Mutating an antibody Fv against a small CPxCG-related zinc finger protein

Target, a small CPxCG-related zinc finger protein from Acrocarpospora: MAYADWLAIYDRSYEDPPSTNIAECPDCGARELRLAFVQDTWNPERGVPRFWCGSCLTGIFFCGFTMPENATVVSAAEIPNFRIISPDD

Starting Fv, heavy (HC) and light (LC) variable domains: VH: QVQLVQSGGGVVQPRRSLRLSCAASGFTFSKYAMHWVRQAPGKGLEWVAVISYDGSNKYYADSVKGRFTVSRDNSKNTLYLQMNSLRAEDTSVYYCARDLHESDEDQFATLDLGTWGQGTLVTVSS VL: QPVLTQPPSASGSPGQRVTISCSGSSSRFERSFVNWYQQLPGTAPKLLIYSNKKRPSGVPDRFSGSKSGTSASLAISGLQSEDEAVYYCAAPSRDRGNGIVFGGGTKLTVL

Structure prediction before any mutation:
């Protein structure tokens, strides 16, 4: 349930980055969602997406995918530690 | 040479349990995510589970969630699959597989199955 | 969970070129990388292509992959009798976290 809610918002954020600014965190309701990519060490065409709430520090991440053209690419050090939601939790 | 040698298969009755093992050699086991993939007789491949290099992240296919547990012992270079509440549809050849590349703290798995074990047959029948 | 669709069979004669298609049913497939696996009769699968088009060490360059939108393709040129196998495409699946989905497989017969 919680994972599915996070995944749906991530999909919208990937397809339409400005929608991220108005989306509410599924866990705490804050409009503090962030999407950034860490470039894959072994395949630079791929990025590891990180998607989290800056307020409650909860989020999801996935193993690498094609980055969107306007992706925010950061180093891992720029991303705060956050609690990872898993479908198996 | 990179090798994955599997053991623990066999014939088992429904609702019983079985543990599969996959012994690794020729690489630094603790740097790689590991997977289980199965293949029912005459059928295609079905991904079963992944475990991160340090064992901290695990993901399962819906078909096995709540019944199967993937684990690893990095001191013994061994991957395990504990299969509980077995069903006839769990009958398959089970393969262990290693990610192609080392994991790091930025990604726990690459999902590119580079090296495969030889497979072990699990038959669930009454 | 995305479904990857492959033709169930393909065939060609020695020396010819054959292509095997793989199509995804979801928008997530468009942003996914696709891998290809070869399974020779009676053996474990082998990684043939990863990240749409990259070959691991030891895979001959007569195997090539490509991906465009909702479709991926494996091409095998210079067909040899030992290429007779089942070929699976695969992609990441996020519906259940960090999993893999396989296509149904394409049985290639070399005539």
């Amino acid at each position: 349930m919680a994972y599915a809610d996070w995944l749906a918002i991530y999909d919208r954020s990937y397809e339409d980055p400005p929608s991220t600014n108005i989306a509410e965190c599924p866990d705490c309701g804050a409009r503090e969602l962030r999407l950034a990519f860490v470039q894959d060490t072994w395949n630079p065409e791929r990025g590891v997406p990180r998607f989290w709430c800056g307020s409650c520090l909860t989020g999801i991440f996935f193993c690498g995918f094609t980055m969107p053209e306007n992706a925010t690419v950061v180093s891992a050090a720029e991303i705060p530690n956050f609690r990872i939601i898993s479908p198996d939790d | 040479q990179v090798q994955l040698v599997q053991s623990g298969g066999g014939v088992v009755q429904p609702r019983r349990s079985l543990r599969l093992s996959c012994a690794a050699s020729g690489f630094t086991f603790s740097k790689y995510a590991m997977h289980w993939v199965r293949q029912a007789p005459g059928k295609g491949l079905e991904w079963v589970a992944v475990i991160s290099y340090d064992g901290s992240n695990k993901y399962y296919a819906d078909s096995v969630k709540g019944r199967f547990t993937v684990s690893r012992d990095n001191s013994k270079n061994t991957l395990y699959l504990q299969m509980n509440s077995l069903r006839a549809e769990d009958t398959s050849v089970y393969y262990c597989a290693r990610d192609l590349h080392e994991s790091d703290e930025d990604q726990f798995a690459t999902l590119d199955l580079g090296t495969w074990g030889q497979g072990t047959l699990v038959t669930v029948s009454s | 969970q995305p479904v990857l669709t492959q033709p169930p069979s393909a065939s060609g004669s020695p020396g010819q070129r054959v292509t095997i298609s793989c199509s995804g049913s979801s928008s997530r497939f468009e942003r996914s990388f696709v891998n290809w696996y070869q399974q020779l009769p009676g053996t474990a699968p082998k990684l043939l292509i990863y990240s749409n088009k990259k070959r691991p060490s030891g895979v001959p360059d007569r195997f090539s992959g490509s991906k465009s939108g909702t479709s991926a393709s494996l091409a095998i040129s210079g067909l040899q009798s030992e290429d007779e196998a089942v070929y699976y495409c695969a992609a990441p699946s996020r519906d259940r976290g960090n999993g893999i989905v396989f296509g149904g497989g394409t049985k290639l017969t070399v005539l």

Numbering is sequential along each chain, without an antibody scheme. Binder residues carry HC or LC, and residues without a prefix belong to the target.

The site combined a helical stretch bearing Tyr3, Leu7, Asp11, Tyr14 and Glu15, a largely hydrophobic run from Phe61 to Thr66, a loop containing Trp42 and Arg46, and a tail with Pro87 and Asp88. Initially, the binder's CDR-L1 and CDR-L3 loops met the helical residues and Phe65, while CDR-H3 reached Trp42, Arg46, Phe61 and Cys63. All structures and outcomes here were computed rather than measured, and real binding may differ.

Each design was made from, and compared with, the best so far, called the incumbent. Mutations were carried forward only when their design replaced it.

1. LC F33L with LC G97T lowered predicted affinity sharply. LC Phe33 had rested against Glu45, Arg46, Phe65 and Thr66, and the backbone of LC Gly97 had hydrogen-bonded to Tyr3. The mutant could not be placed reliably on the target, so its contacts were unknown, and neither mutation could be blamed alone.

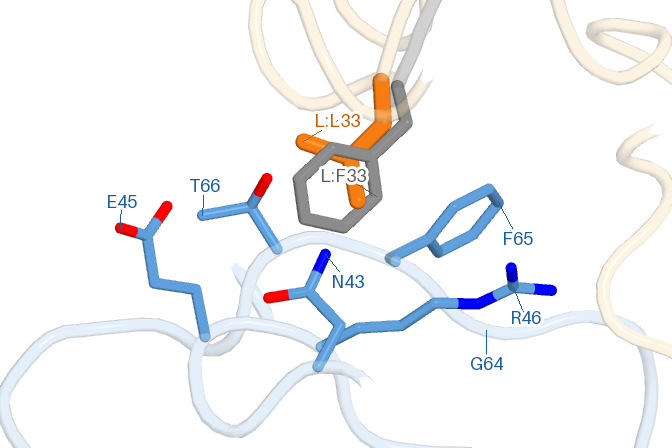
LC F33L near Glu45, Arg46, Phe65 and Thr66, with the old side chain gray, the new one orange and target residues blue. These views use one predicted model apiece and draw its polar contacts as dashes; the discussion ignores those that don't recur across predictions.

2. With LC G97I alone, computed binding went down. Isoleucine reached Phe61, but the backbone bond to Tyr3 disappeared, as did the hydrogen bond from LC Asn98 to the Cys63 backbone and the contact of HC Tyr59 with Pro87. Glycine fits spaces and backbone angles that a branched residue cannot, so the added bulk may have displaced its neighbours.

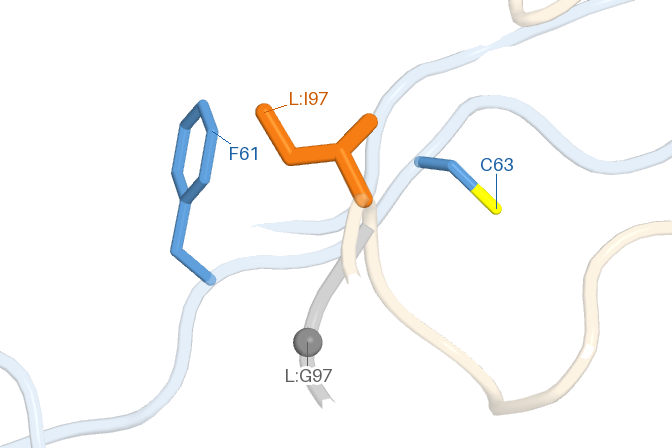
LC G97I near Phe61 and Cys63, with the old binder laid onto the new pose.

3. LC R28K increased predicted affinity, and this design became the incumbent. The CDR-L1 arginine had touched Leu7 and formed a salt bridge with Asp11. Lysine kept the bridge and lay against Asp11 itself, while LC Arg94 gained a second bridge to that aspartate and LC Pro92 reached Cys63. The smaller charged group perhaps let two binder residues share one carboxylate.

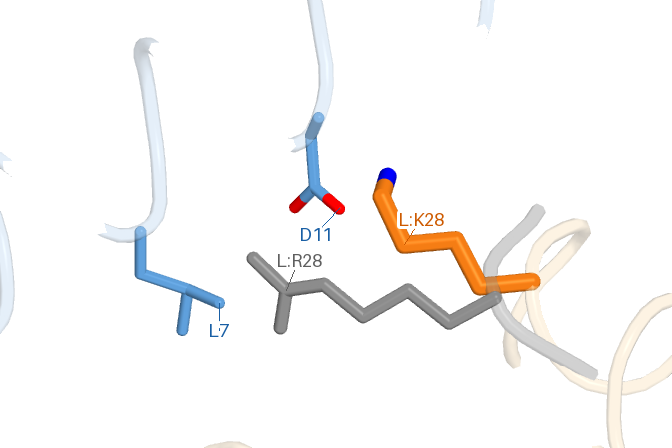
LC R28K beside Leu7 and Asp11.

4. Computed binding went down with LC G97L. Glycine had only grazed Tyr3, Phe62 and Pro87 in the incumbent, and leucine made similarly faint contacts. Meanwhile LC Arg94 and LC Asn98 both came away from Phe62, and the latter lost its bond to Cys63. The cost seemed to fall on the surrounding CDR-L3 loop.

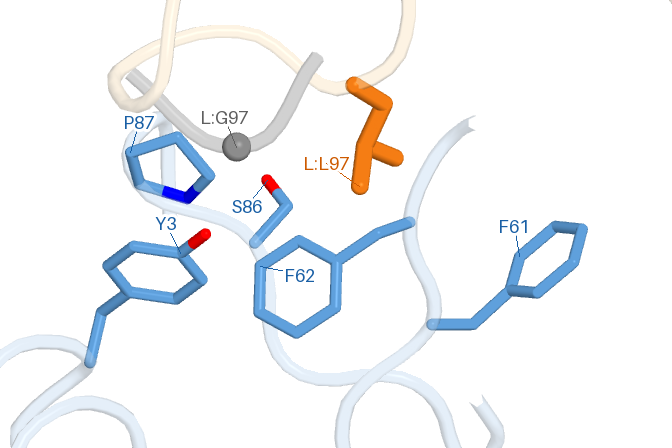
LC G97L among Tyr3, Phe61, Phe62 and Pro87.

5. LC F33D brought a large decrease in predicted affinity. Aspartate formed a salt bridge with Arg46 and a hydrogen bond to Thr66, but gave up the ring's broad contact with both, and with Glu45 and Phe65. A carboxylate is costly to pull out of water, and its new bonds apparently could not replace the aromatic surface.

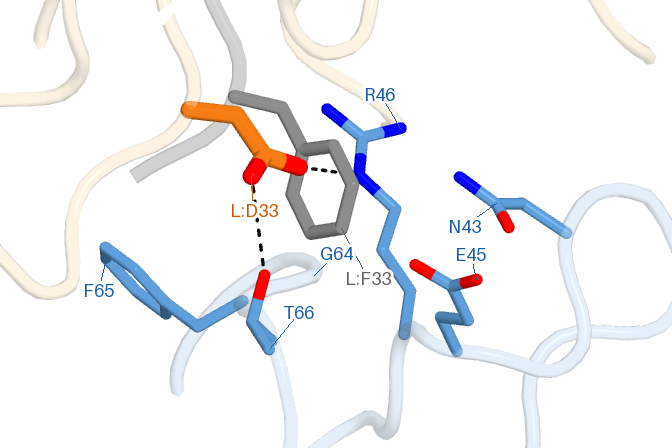
LC F33D with Glu45, Arg46, Phe65 and Thr66.

6. Pairing LC R31K with LC D95L sent computed binding far down. Lysine preserved the arginine's contact with Tyr14 and its backbone bonds to Thr66, but lost Phe65 and the salt bridges to Asp11 and Glu15. LC position 95 only brushed the target before and after. That made the lost arginine the likelier cause, although it was not isolated.

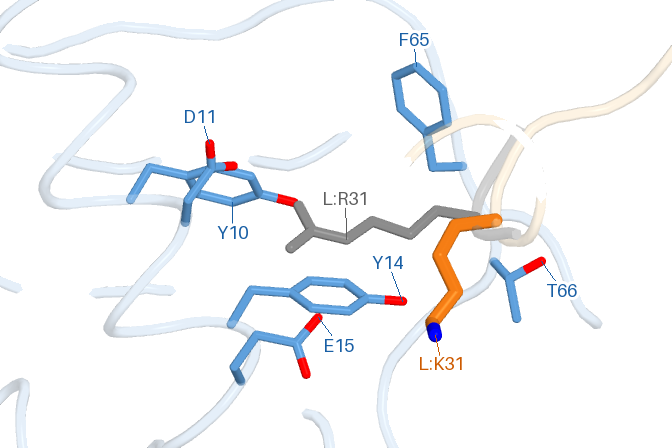
LC R31K facing Asp11, Tyr14, Glu15, Phe65 and Thr66.

7. After LC G97H, predicted affinity decreased steeply. Histidine lay against Phe61, Phe62 and Pro87, making much more contact than glycine had. However, HC Tyr59 left Pro87, HC Phe108 left Phe61 and LC Ser32 left Phe65. The ring appeared to compete for surface that the binder already covered.

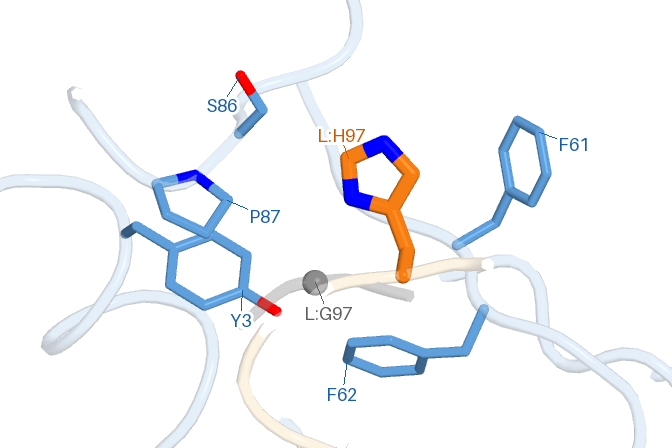
LC G97H near Phe61, Phe62 and Pro87.

8. LC R94P left computed binding about level, and the incumbent stayed. Arginine had supplied a backbone bond to Tyr3, a salt bridge to Asp11 and contacts with Leu7, Phe62 and Phe65, whereas proline only skimmed Leu7 and Phe65. The contacts did not explain why so much could be lost without a penalty.

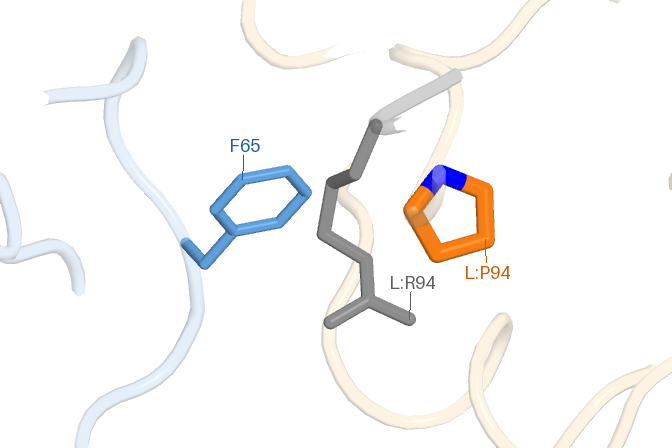
LC R94P beside Phe65, with the old binder superimposed on the new pose.

9. HC F108W and LC E30T together decreased predicted affinity. Tryptophan sat on Phe61 as phenylalanine had, and LC position 30 stayed at the fringe of Thr66. Elsewhere, LC Arg31 and LC Ser32 lost Phe65, and LC Pro92 lost Cys63. Either the larger ring or the altered CDR-L1 could have shifted the light chain.

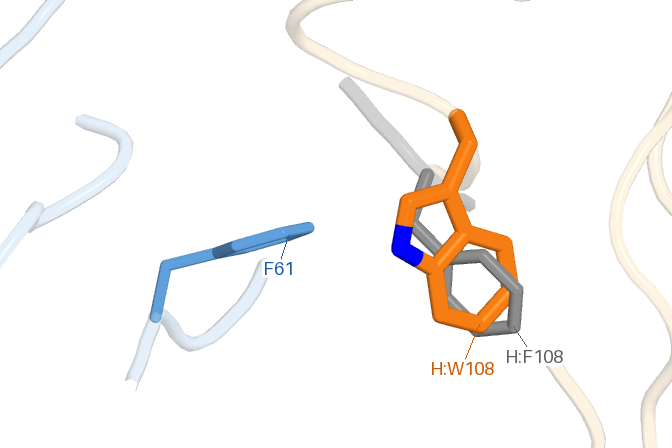
HC F108W next to Phe61.

10. With LC S32V, predicted affinity was essentially unchanged, so the mutation was not kept. Valine touched Phe65 just as serine had. HC Phe108 gained Cys63 while LC Pro92 moved from Cys63 to Gly64, but LC Lys28 lost its salt bridge and LC Arg31 left Phe65. These shifts may have roughly cancelled.

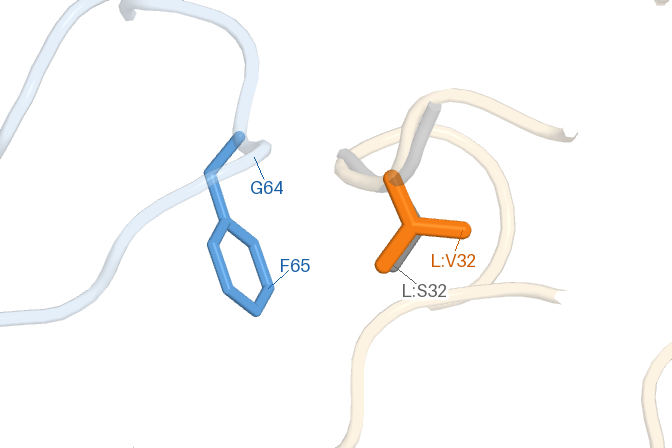
LC S32V alongside Gly64 and Phe65.

11. Computed binding went down when HC Y59Q was combined with LC R31K. Glutamine scarcely reached Pro87, where the tyrosine ring had rested. Lysine held the Glu15 bridge this time, but again lacked Asp11 and Phe65. Arginine's broad, flat guanidinium group may span the two acids better, though both lysine designs carried a second mutation.

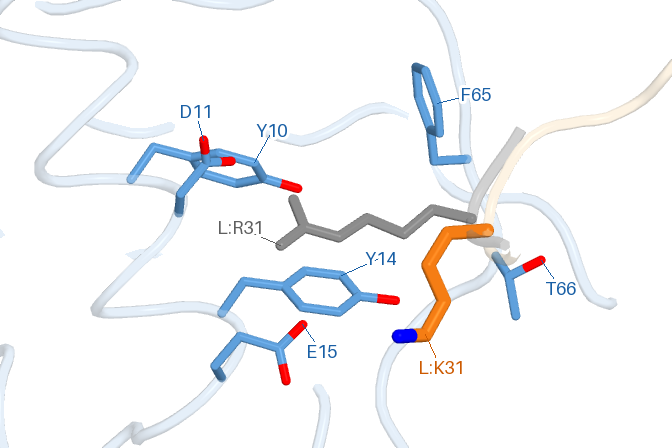
LC R31K with Asp11, Tyr14, Glu15 and Phe65.

12. LC P92S plus LC D95R decreased predicted affinity. Proline had touched both Cys63 and Phe65, and serine retained only Phe65. LC position 95 remained marginal, near Tyr3 and Pro87. Losing a rigid, nonpolar ring beside the hydrophobic run was a plausible cause, but the charge reversal could also have contributed.

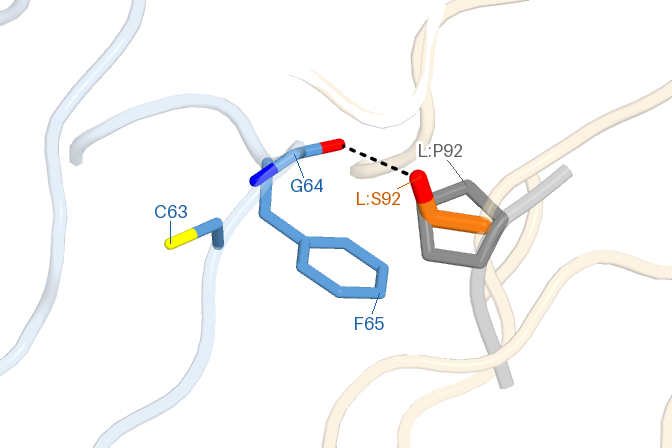
LC P92S near Cys63, Gly64 and Phe65.

13. With HC A109F and HC T110D, computed binding went up, and both joined LC R28K in the incumbent. Phenylalanine settled against Cys63, which alanine had hardly reached. At HC position 110, threonine's contact with Trp42 gave way to a backbone hydrogen bond to Arg46. Fuller hydrophobic cover and a negative charge near Arg46 might each have helped, though the new aspartate formed no salt bridge.

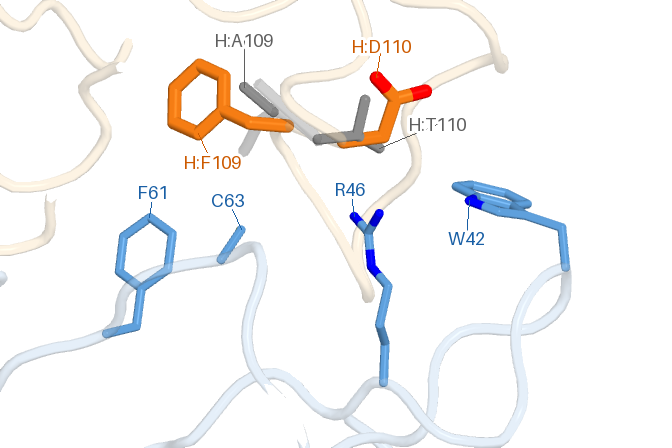
HC A109F and HC T110D among Trp42, Arg46, Phe61 and Cys63.

14. LC G97L, tried on this new incumbent, greatly decreased predicted affinity. Leucine now pressed against Phe62 and Pro87, which glycine had only grazed, but LC Arg94 lost Leu7 and Phe62, and LC Ser32 lost Phe65. Again, a side chain here seemed to unsettle the arrangement around it.

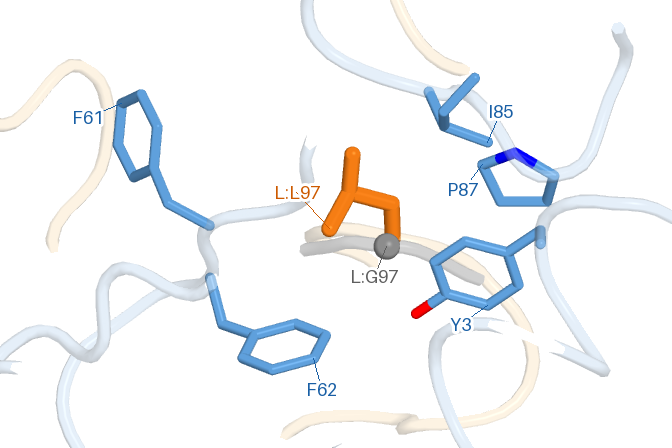
LC G97L near Tyr3, Phe61, Phe62 and Pro87.

15. The combination of HC N57D, HC D110G and LC F33P brought computed binding down. HC position 57 lost its faint contacts with Phe61 and Ile84, while HC Gly110 kept the backbone bond to Arg46, which needed no side chain. LC Pro33 retained Arg46 and Phe65 but not Glu45 or Thr66. That smaller footprint fitted a preference for phenylalanine, without ruling out the other mutations.

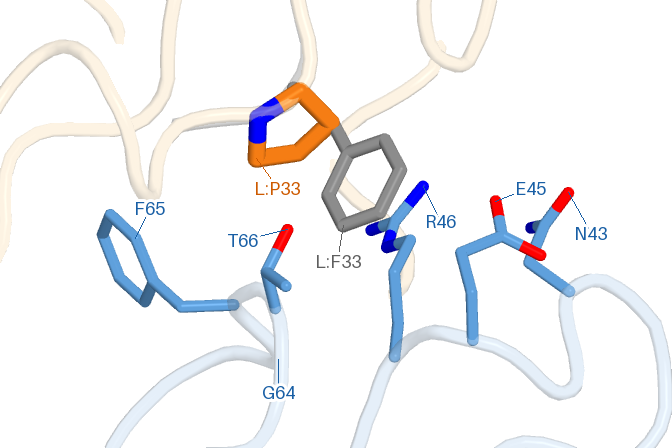
LC F33P beside Glu45, Arg46, Phe65 and Thr66.

16. LC S32I, LC K54R and LC G97R together produced a large decrease in predicted affinity. Isoleucine maintained the Phe65 contact, and LC position 54 exchanged a hydrogen bond to the Trp42 backbone for one to Asn43. LC Arg97 lay against Phe61 and Phe62, while LC Arg94 lost Tyr3 and Phe62, and LC Pro92 lost Phe65. The earlier single mutations made replacing the glycine the chief suspect.

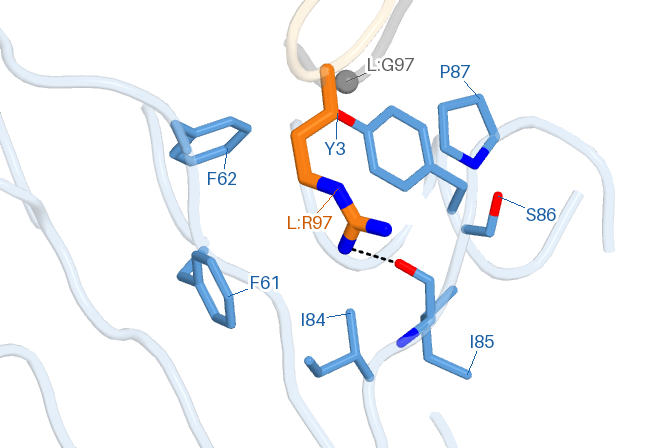
LC G97R among Tyr3, Phe61, Phe62 and Pro87.

17. Computed binding held roughly steady with HC N57Q, which was not retained. The longer amide side chain reached Phe61, which asparagine had only brushed. HC Asp106 also gained a bond to the Ala76 backbone, and LC Asn98 settled against Cys63. These extra contacts brought no clear benefit.

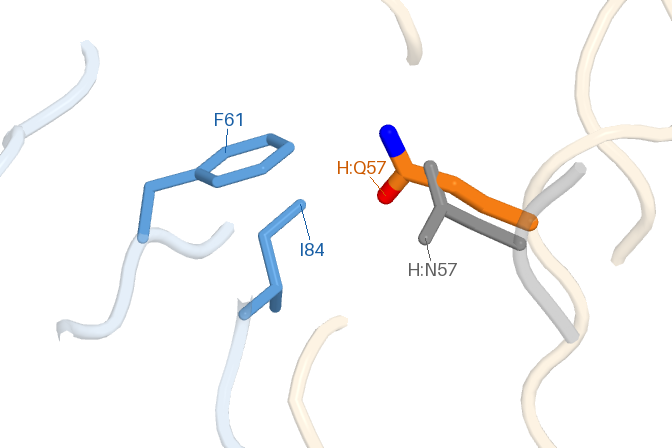
HC N57Q near Phe61 and Ile84.

18. HC F108P, LC K53N and LC R96L jointly increased predicted affinity, and all were kept. Proline preserved the contact with Phe61. LC position 53 still had no stable target contact, and LC position 96 still only skimmed Pro87. Elsewhere, LC Gly97 gained a backbone-to-backbone bond with Cys63, LC Asn98 closed against that cysteine and HC Asp106 bonded to Ala76, although HC Asp112 lost its bridge to Arg46. The benefit may have come indirectly through loop shape, and no single mutation could be credited.

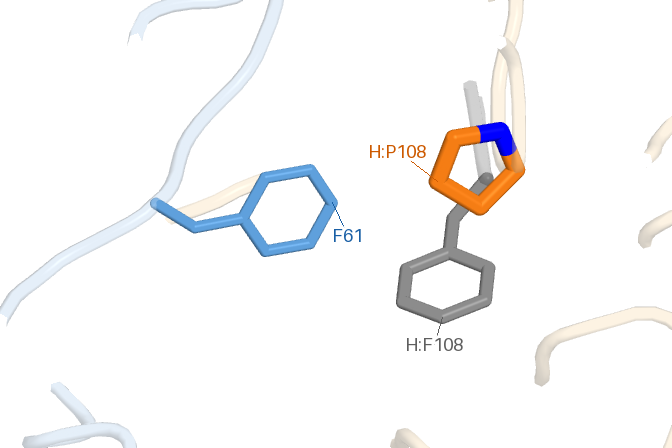
HC F108P beside Phe61.

Design 18 was the best overall, with predicted affinity far above the start and a confidently modelled interface. It carried HC F108P, HC A109F, HC T110D, LC R28K, LC K53N and LC R96L.

Final Fv: VH: QVQLVQSGGGVVQPRRSLRLSCAASGFTFSKYAMHWVRQAPGKGLEWVAVISYDGSNKYYADSVKGRFTVSRDNSKNTLYLQMNSLRAEDTSVYYCARDLHESDEDQPFDLDLGTWGQGTLVTVSS VL: QPVLTQPPSASGSPGQRVTISCSGSSSKFERSFVNWYQQLPGTAPKLLIYSNNKRPSGVPDRFSGSKSGTSASLAISGLQSEDEAVYYCAAPSRDLGNGIVFGGGTKLTVL

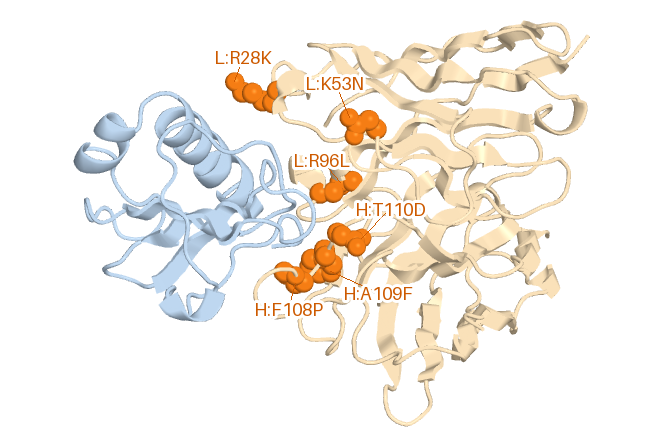
The final complex, with the target pale blue, the binder pale orange and side chains that differ from the start as orange spheres.

The predictions favored a binder that covered the target's hydrophobic run closely. In the final model, HC Pro108 and HC Phe109 both met Phe61, HC Leu111 and LC Pro92 met Cys63, and the aromatic LC Phe33 spanned Glu45, Arg46, Phe65 and Thr66. Opposite the acidic helical residues, the predictions favored particular positive side chains: lysine at LC position 28, by Asp11, and probably arginine at LC position 31, bridging Asp11 and Glu15. Around the edge, HC His101 covered Trp42, HC Tyr59 covered Pro87 and HC Lys65 paired with Asp88.

The most consistent preference was for glycine at LC position 97, where every design with a side chain had lower computed binding, even when that side chain added contacts. The predictions also argued against trading LC Phe33 for aspartate and, less certainly, for leucine or proline. LC S32V, LC R94P and HC N57Q were tolerated without gain. Overall, they favored nonpolar cover from Phe61 to Phe65, positive charge facing Asp11 and Glu15, and an uncrowded CDR-L3 whose backbone could approach Cys63.